# Mutating a nanobody against a DUF1573 domain

The target was a DUF1573 domain-containing protein from Bacteroidota: MDFNNNADQMEAAATPEFSGPTTSISFTKTNHDFGTLKEGIRVNEKFKFTNTGSEPLIITNAKGSCGCTVPDYPRNPIPPGGTGEIVVEYNSTNRSGNVTNTVTITANTQPAETTLRISANVVKES

The starting binder was a nanobody: QVQLVESGGGLVQPGGSLRLSCAASGSSFNILYEGWYRQAPGKQRELVAHITNEGEIWYADSVKGRFTISRDNAKNTVYLQMNSLKPEDTAVYYCNEWRIKRDPKDPGKGKLYFSWGQGTQVTVSS

Modelled complex:
């Protein structure tokens, strides 16, 4: 095991799972309120982002906080200055009241994880 | 471990052409994409071109229309055809490869790997 504590390049390390080049991701928004929804419907919202760095942006995972919140993300690299979107679907089936759910995006960025949030007030009427 | 070996560099007059090759050897599973970086003396490394596993191609604005990336999967070789070369193209050119490995206990998580070779010198001068 290496005991060298020479930190010049290691302080630039972006993710615990990746030691290669890193970049930056910038979302136009990270929160979305669907407002009042009937129970038993599906809605979606797009979270647009830009690769603001000089390396390719690679998203390796997007995971919702529950099965009711399902993200979709581009699998191909996003070039420097390029754009993309995370599509988040919310299913209000078997839900009621005020809800808040998250989507965690993992990429070659610093920090590696970015959190998106959705909220809604689900009513069972009708 | 993946080994990347570049070849095809050299001295060429302005307006001339070179074809760089990047041969990959070793175990190279789960490839996301391959590409080329370059670094001129005293300058930061810049991404020049990439080609994804699905064949999508990107070029930096400084080389678009002059450079062409391609891949021969049978030979595990990526090429960069460089036409209409200019003195500002003088640099060491590095091929690279990005790979992803999924966690068998959590397949939603991916781990990125990045490799690049030792480089090949391209000099464009009268």
């Amino acid at each position: 095991m290496d005991f060298n504590n020479n930190a010049d390049q290691m302080e630039a390390a972006a993710t615990p799972e990746f030691s290669g080049p890193t970049t930056s991701i910038s979302f136009t928004k990270t929160n979305h309120d669907f407002g009042t929804l009937k129970e038993g419907i599906r809605v979606n919202e797009k979270f647009k982002f830009t690769n603001t760095g000089s390396e390719p942006l690679i998203i390796t995972n997007a995971k919702g906080s529950c099965g009711c919140t399902v993200p979709d993300y581009p699998r191909n690299p996003i070039p420097p200055g390029g754009t993309g979107e995370i599509v988040v679907e919310y299913n209000s089936t078997n839900r009621s009241g005020n809800v808040t759910n998250t989507v965690t995006i993992t990429a070659n960025t610093q920090p590696a994880e970015t959190t998106l949030r959705i909220s809604a007030n689900v009513v069972k009427e009708s | 471990q993946v080994q990347l070996v570049e070849s095809g560099g050299g001295l060429v007059q302005p307006g001339g052409s070179l074809r760089l090759s990047c041969a990959a050897s070793g175990s190279s599973f789960n490839i996301l994409y391959e590409g080329w970086y370059r670094q001129a003396p005293g300058k930061q490394r810049e991404l020049v071109a990439h080609i994804t596993n699905e064949g999508e191609i990107w070029y930096a604005d400084s080389v678009k229309g002059r450079f062409t990336i391609s891949r021969d999967n049978a030979k595990n070789t990526v090429y960069l055809q460089m036409n209409s070369l200019k003195p500002e193209d003088t640099a060491v050119y590095y091929c690279n490869e990005w790979r992803i490995k999924r966690d068998p206990k959590d397949p939603g998580k991916g781990k990125l790997y990045f490799s690049w070779g030792q480089g090949t010198q391209v000099t464009v001068s009268s």

Numbering is sequential along each chain. All structures and binding outcomes here are predictions, with no experimental measurements behind them.

The site consisted mostly of proline-rich loops. Binder W98, L112 and F114 in CDR3 covered target F18, P21 and I58, while CDR1, CDR2 and the framework met target P56, P77, P79 and P80. Framework Y37 and R45 made polar contacts with target E55.

Each design mutated the current lead, and its mutations were discarded unless stated otherwise.

## 1. G108Y

Binder G108 in CDR3 only grazed target T60 and N61. Tyrosine left predicted affinity about the same. It packed against target Y73 and R75 and made a backbone hydrogen bond to Y73, but these contacts brought no clear benefit.

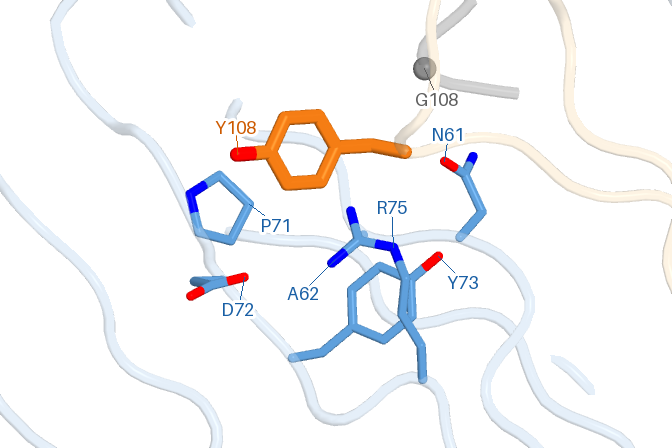
G108Y near target Y73 and R75, with the old side chain gray, the new one orange and target residues blue. In every panel, a dashed line is a polar contact in that particular model; some don't hold up in repeat predictions, and the text doesn't count them.

## 2. L32V+R102M+L112F+F114L

L32 in CDR1 touched target I58, and R102 in CDR3 hydrogen-bonded to the target T60 backbone. L112 and F114 shared target F18. Computed binding went down. The pose shifted, V32 left I58, M102 had no steady partner, and neither F112 nor L114 reached F18. Poorer hydrophobic coverage was a likely cause.

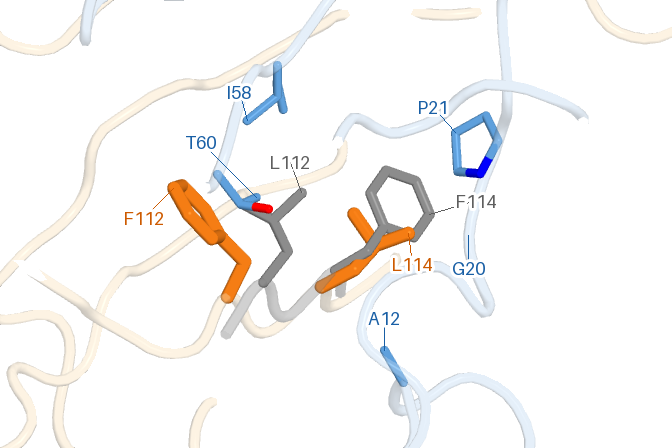
L112F+F114L near target P21, I58 and T60, with the old binder laid onto the new pose.

## 3. E56K+G110R+L112D+F114L

Binder E56 in CDR2 hydrogen-bonded to target N76. In CDR3, G110 brushed target T60, L112 covered F18, I58 and T60, and F114 covered F18, G20 and P21. The design underperformed in silico. In a shifted pose, R110 bonded to the T60 backbone, but K56 lost N76, D112 kept only T60 and L114 only F18. Aspartate probably suited the hydrophobic patch poorly.

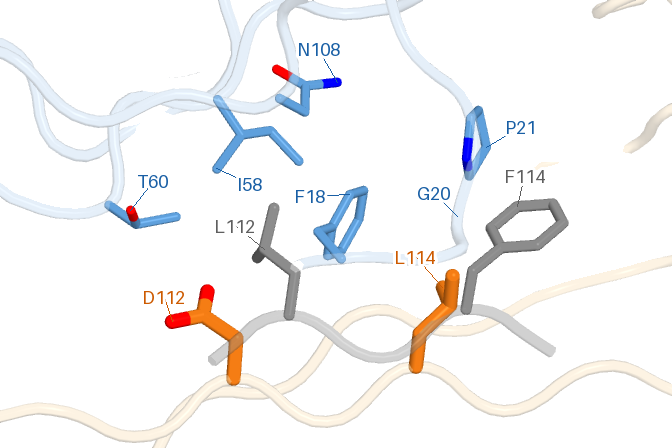
L112D+F114L near target F18, P21, I58 and T60.

## 4. I100Y

I100 in CDR3 rested against target T60. Tyrosine was disfavored by the calculation. It still reached T60, but binder W98 and F114 both lost target F18, and W98 also lost P56. The larger ring may have pushed the binder out of position.

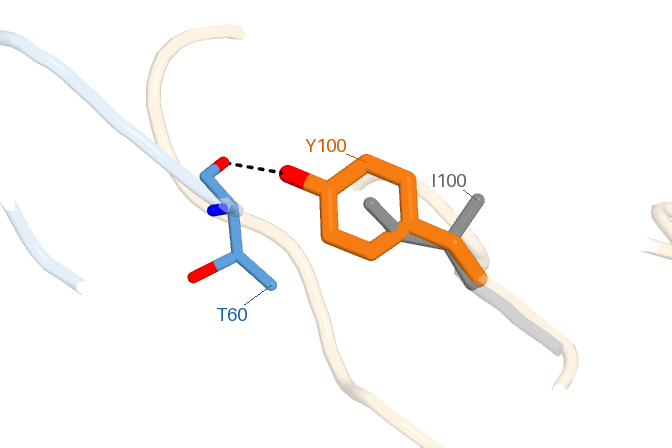
I100Y beside target T60, with the old binder laid onto the new pose.

## 5. H50R+G110S+L112N+Y113R

H50 in CDR2 lightly touched target P79, as G110 did T60 and Y113 did F18. L112 lay against target F18, I58 and T60. Predicted affinity was far lower. No reliable complex emerged, so contacts could not explain the drop, although losing the hydrophobic leucine was a plausible contributor.

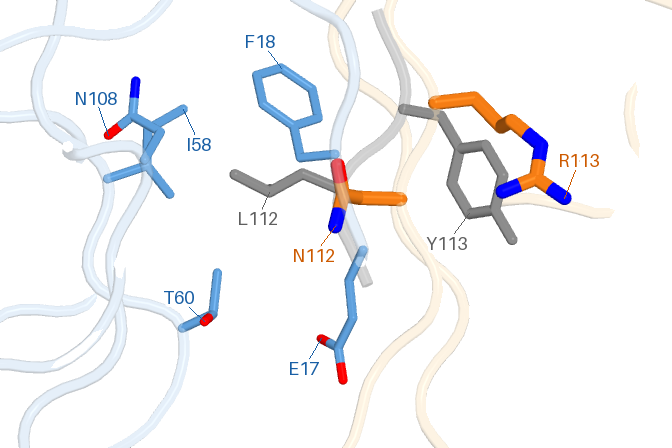
L112N+Y113R laid onto the earlier pose, near target F18, I58 and T60.

## 6. G108N

Binder G108 had only glancing contact with target T60 and N61. The asparagine variant was predicted to bind more tightly and became the current lead. It made a backbone hydrogen bond to target Y73 and a hydrogen bond to R75, although binder R45 lost its salt bridge to target E55. Tyrosine had also bonded to Y73, so pairing a small polar residue with R75 may have made the difference.

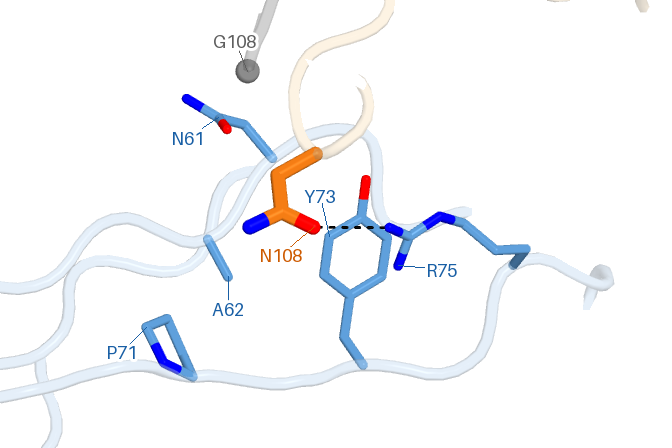
G108N near target N61, Y73 and R75.

## 7. N108L+F114M

Binder N108 bonded to target Y73 and R75, while F114 covered F18, G20 and P21. Computed binding was essentially unchanged. L108 kept the backbone bond and packed against target P71 and Y73, and the shifted pose brought binder W116 onto P21. This packing may have offset the lost R75 bond and M114's separation from F18.

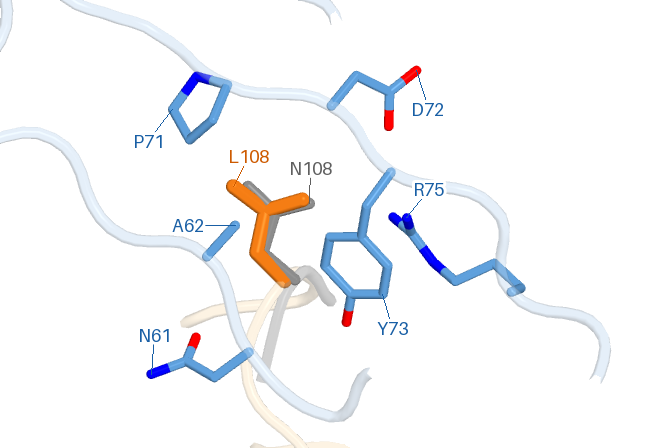
N108L near target P71, Y73 and R75.

## 8. H50E+W98Y+R102Y+G110Y

In the current lead, H50 touched target P79, and W98 spanned target F18, P21, P56, I58 and N108. R102 hydrogen-bonded to target Y73, and G110 paired backbone to backbone with T60. The calculation strongly disfavored the combination. Without a dependable pose, the loss could not be traced to any one mutation.

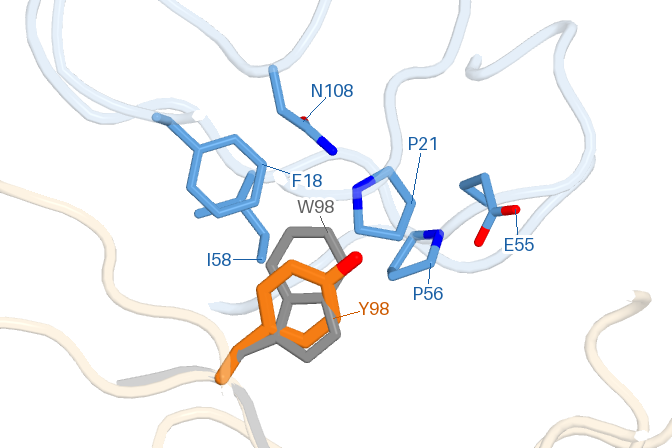
W98Y laid onto the earlier pose, near target F18, P56 and I58.

## 9. N108Y+F114L

Binder N108 held target Y73 and R75, and F114 lay across F18, G20 and P21. This pair was predicted to bind more weakly. Y108 kept only the backbone bond, L114 kept only P21, and binder W98 left target P56 as the pose moved. Unlike design 7, no new packing appeared that might have compensated.

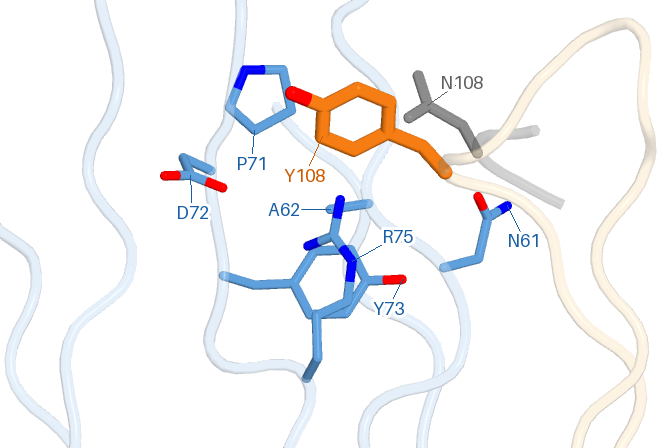
N108Y near target Y73 and R75, with the old binder laid onto the new pose.

## 10. G110Q

G110 shared a backbone hydrogen bond with target T60. With glutamine, predicted affinity was lower. Q110 kept that bond and added another to the target I59 backbone, but binder I100 lost T60 and R102 lost Y73. Making room for a side chain apparently disturbed the rest of the loop.

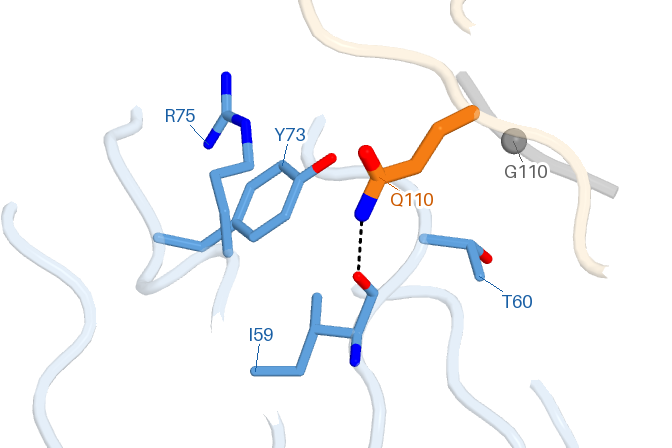
G110Q near target I59, T60 and Y73.

## 11. I100P

The I100 side chain leaned on target T60. Computed binding went down sharply with proline, which made no lasting target contact. Proline restricts the backbone and lacks an amide hydrogen, so it may also have distorted CDR3.

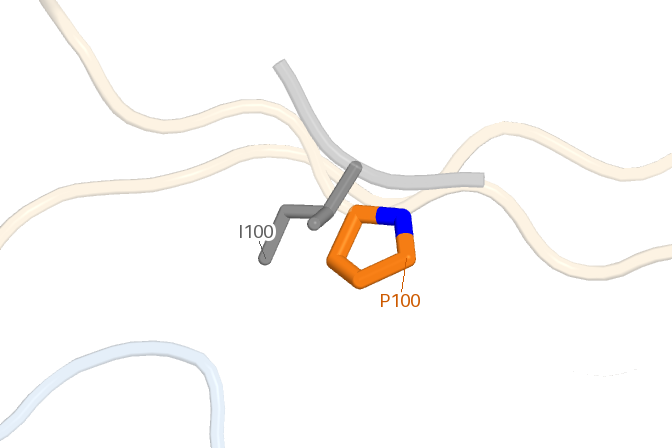
I100P, with the old binder laid onto the new pose.

## 12. G110S+L112R

G110 bonded to target T60, and L112 covered F18, I58 and T60. The design underperformed in silico by a wide margin. S110 kept the backbone pairing, but R112 left F18 and I58 for target N108. The pose shifted, and binder W98 lost target F18 and P56. A charge at this hydrophobic patch was the likelier cause, though the mutations were not tested separately.

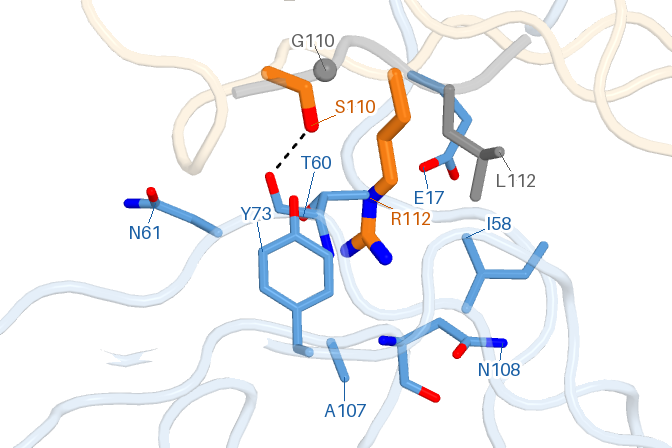
G110S+L112R near target I58, T60 and N108.

## 13. N53S+W98Y

N53 in CDR2 had no steady partner, whereas W98 touched target F18, P21, P56, I58 and N108. The pair was favored by the calculation and carried forward. In a shifted pose, Y98 retained F18, P56 and I58, and S53 just reached target N76. The smaller ring may have seated better, but the contacts did not establish which mutation helped.

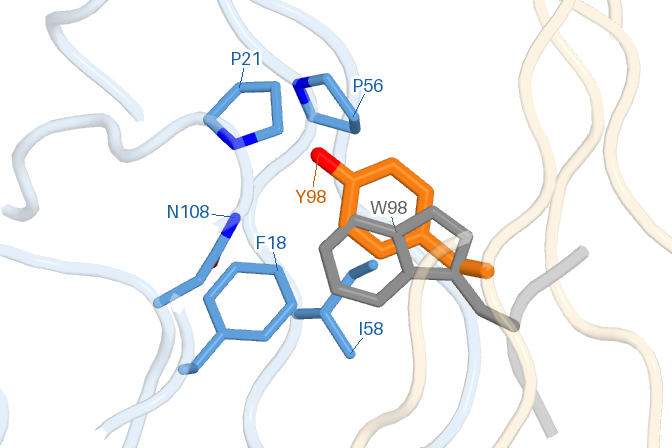
W98Y near target F18, P21, P56 and I58.

## 14. S53F+Y98F+R102Y+N108Y

S53 grazed target N76, and Y98 covered F18, P56 and I58. Binder R102 and N108 both bonded to target Y73, the latter also to R75. Predicted affinity fell. The pose moved, F98 added target P21, and Y102 and Y108 packed against R75. Of those hydrogen bonds, only the backbone bond from position 108 survived, suggesting that aromatic packing could not replace the others.

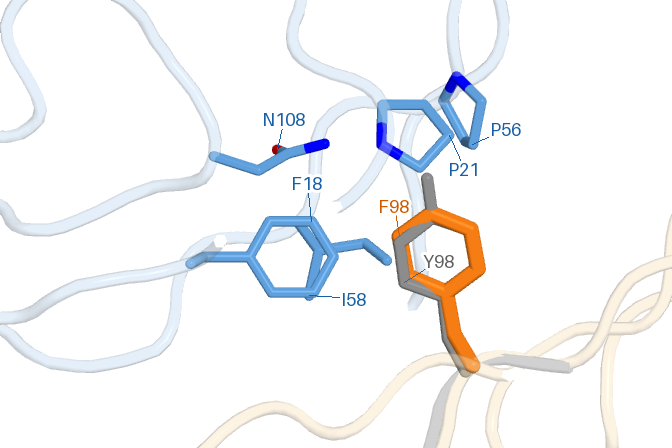
Y98F near target F18, P21, P56 and I58.

## 15. Y33L+E34S+E54D+K109R

In CDR1, Y33 lay against target P56 and P77, while E34 had no stable contact. E54 in CDR2 bonded to target N76, and K109 in CDR3 touched N61. Computed binding went up, making this the current lead. The pose shifted, yet each position kept its partners, leaving the gain unexplained by contacts. Leucine may have fitted the prolines better, or removing the E34 charge may have helped.

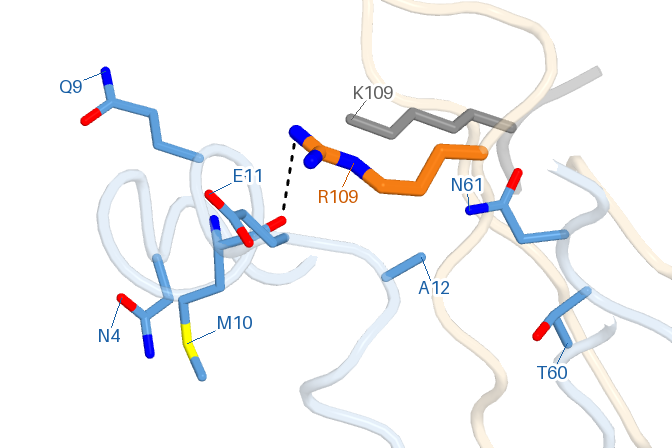
K109R near target E11, T60 and N61.

## 16. L33F+D54Y

L33 sat against target P56 and P77, and D54 hydrogen-bonded to N76. The variant was predicted to bind more weakly. F33 kept both prolines in a shifted pose, while Y54 touched N76 without bonding to it. The lost bond or the added bulk could have been responsible.

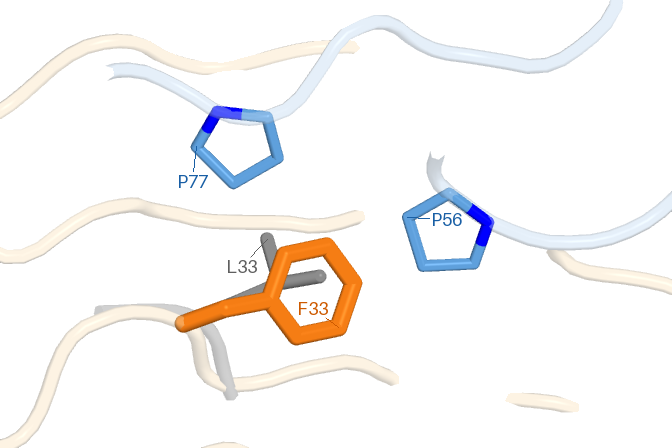
L33F beside target P56 and P77.

## 17. Y113E

Y113 in CDR3 only skimmed target F18. The calculation showed no clear preference for glutamate, and the current lead stayed. E113 made similarly slight contact, suggesting a peripheral position that tolerated charge.

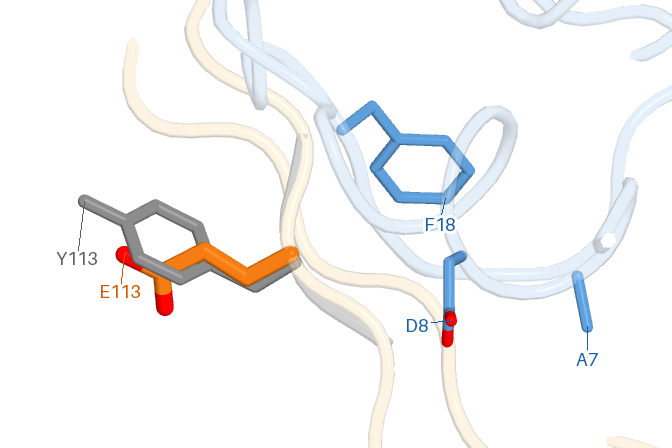
Y113E near target A7, D8 and F18.

## What the predictions favor

Design 15 was the best overall, with a confidently modelled interface and far higher predicted affinity than the start. It carried Y33L+E34S+N53S+E54D+W98Y+G108N+K109R: QVQLVESGGGLVQPGGSLRLSCAASGSSFNILLSGWYRQAPGKQRELVAHITSDGEIWYADSVKGRFTISRDNAKNTVYLQMNSLKPEDTAVYYCNEYRIKRDPKDPNRGKLYFSWGQGTQVTVSS

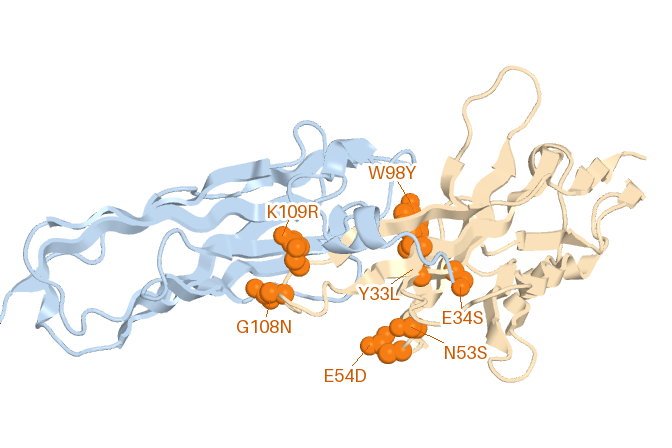
The final complex, with the target pale blue, the binder pale orange and mutated side chains as orange spheres.

The predictions favor hydrophobic cover over target F18, P21 and I58, supplied by an aromatic residue at binder position 98, leucine at 112 and phenylalanine at 114. Binder L32, L33, L47, H50 and W58 extend this cover across the other prolines.

Around that core, the favored polar pairings are binder Y37 and R45 with target E55, D54 with target N76, R102 with target Y73, and binder N108 with target Y73 and R75. Of the retained mutations, only G108N was tested alone.

The calculations also favor keeping G110 and I100, possibly for loop shape, since I100 was not among the final contacts. They argue against polar or charged residues at 112 and leucine at 114, though these appeared only in combinations, and against added bulk that costs existing hydrogen bonds or packing.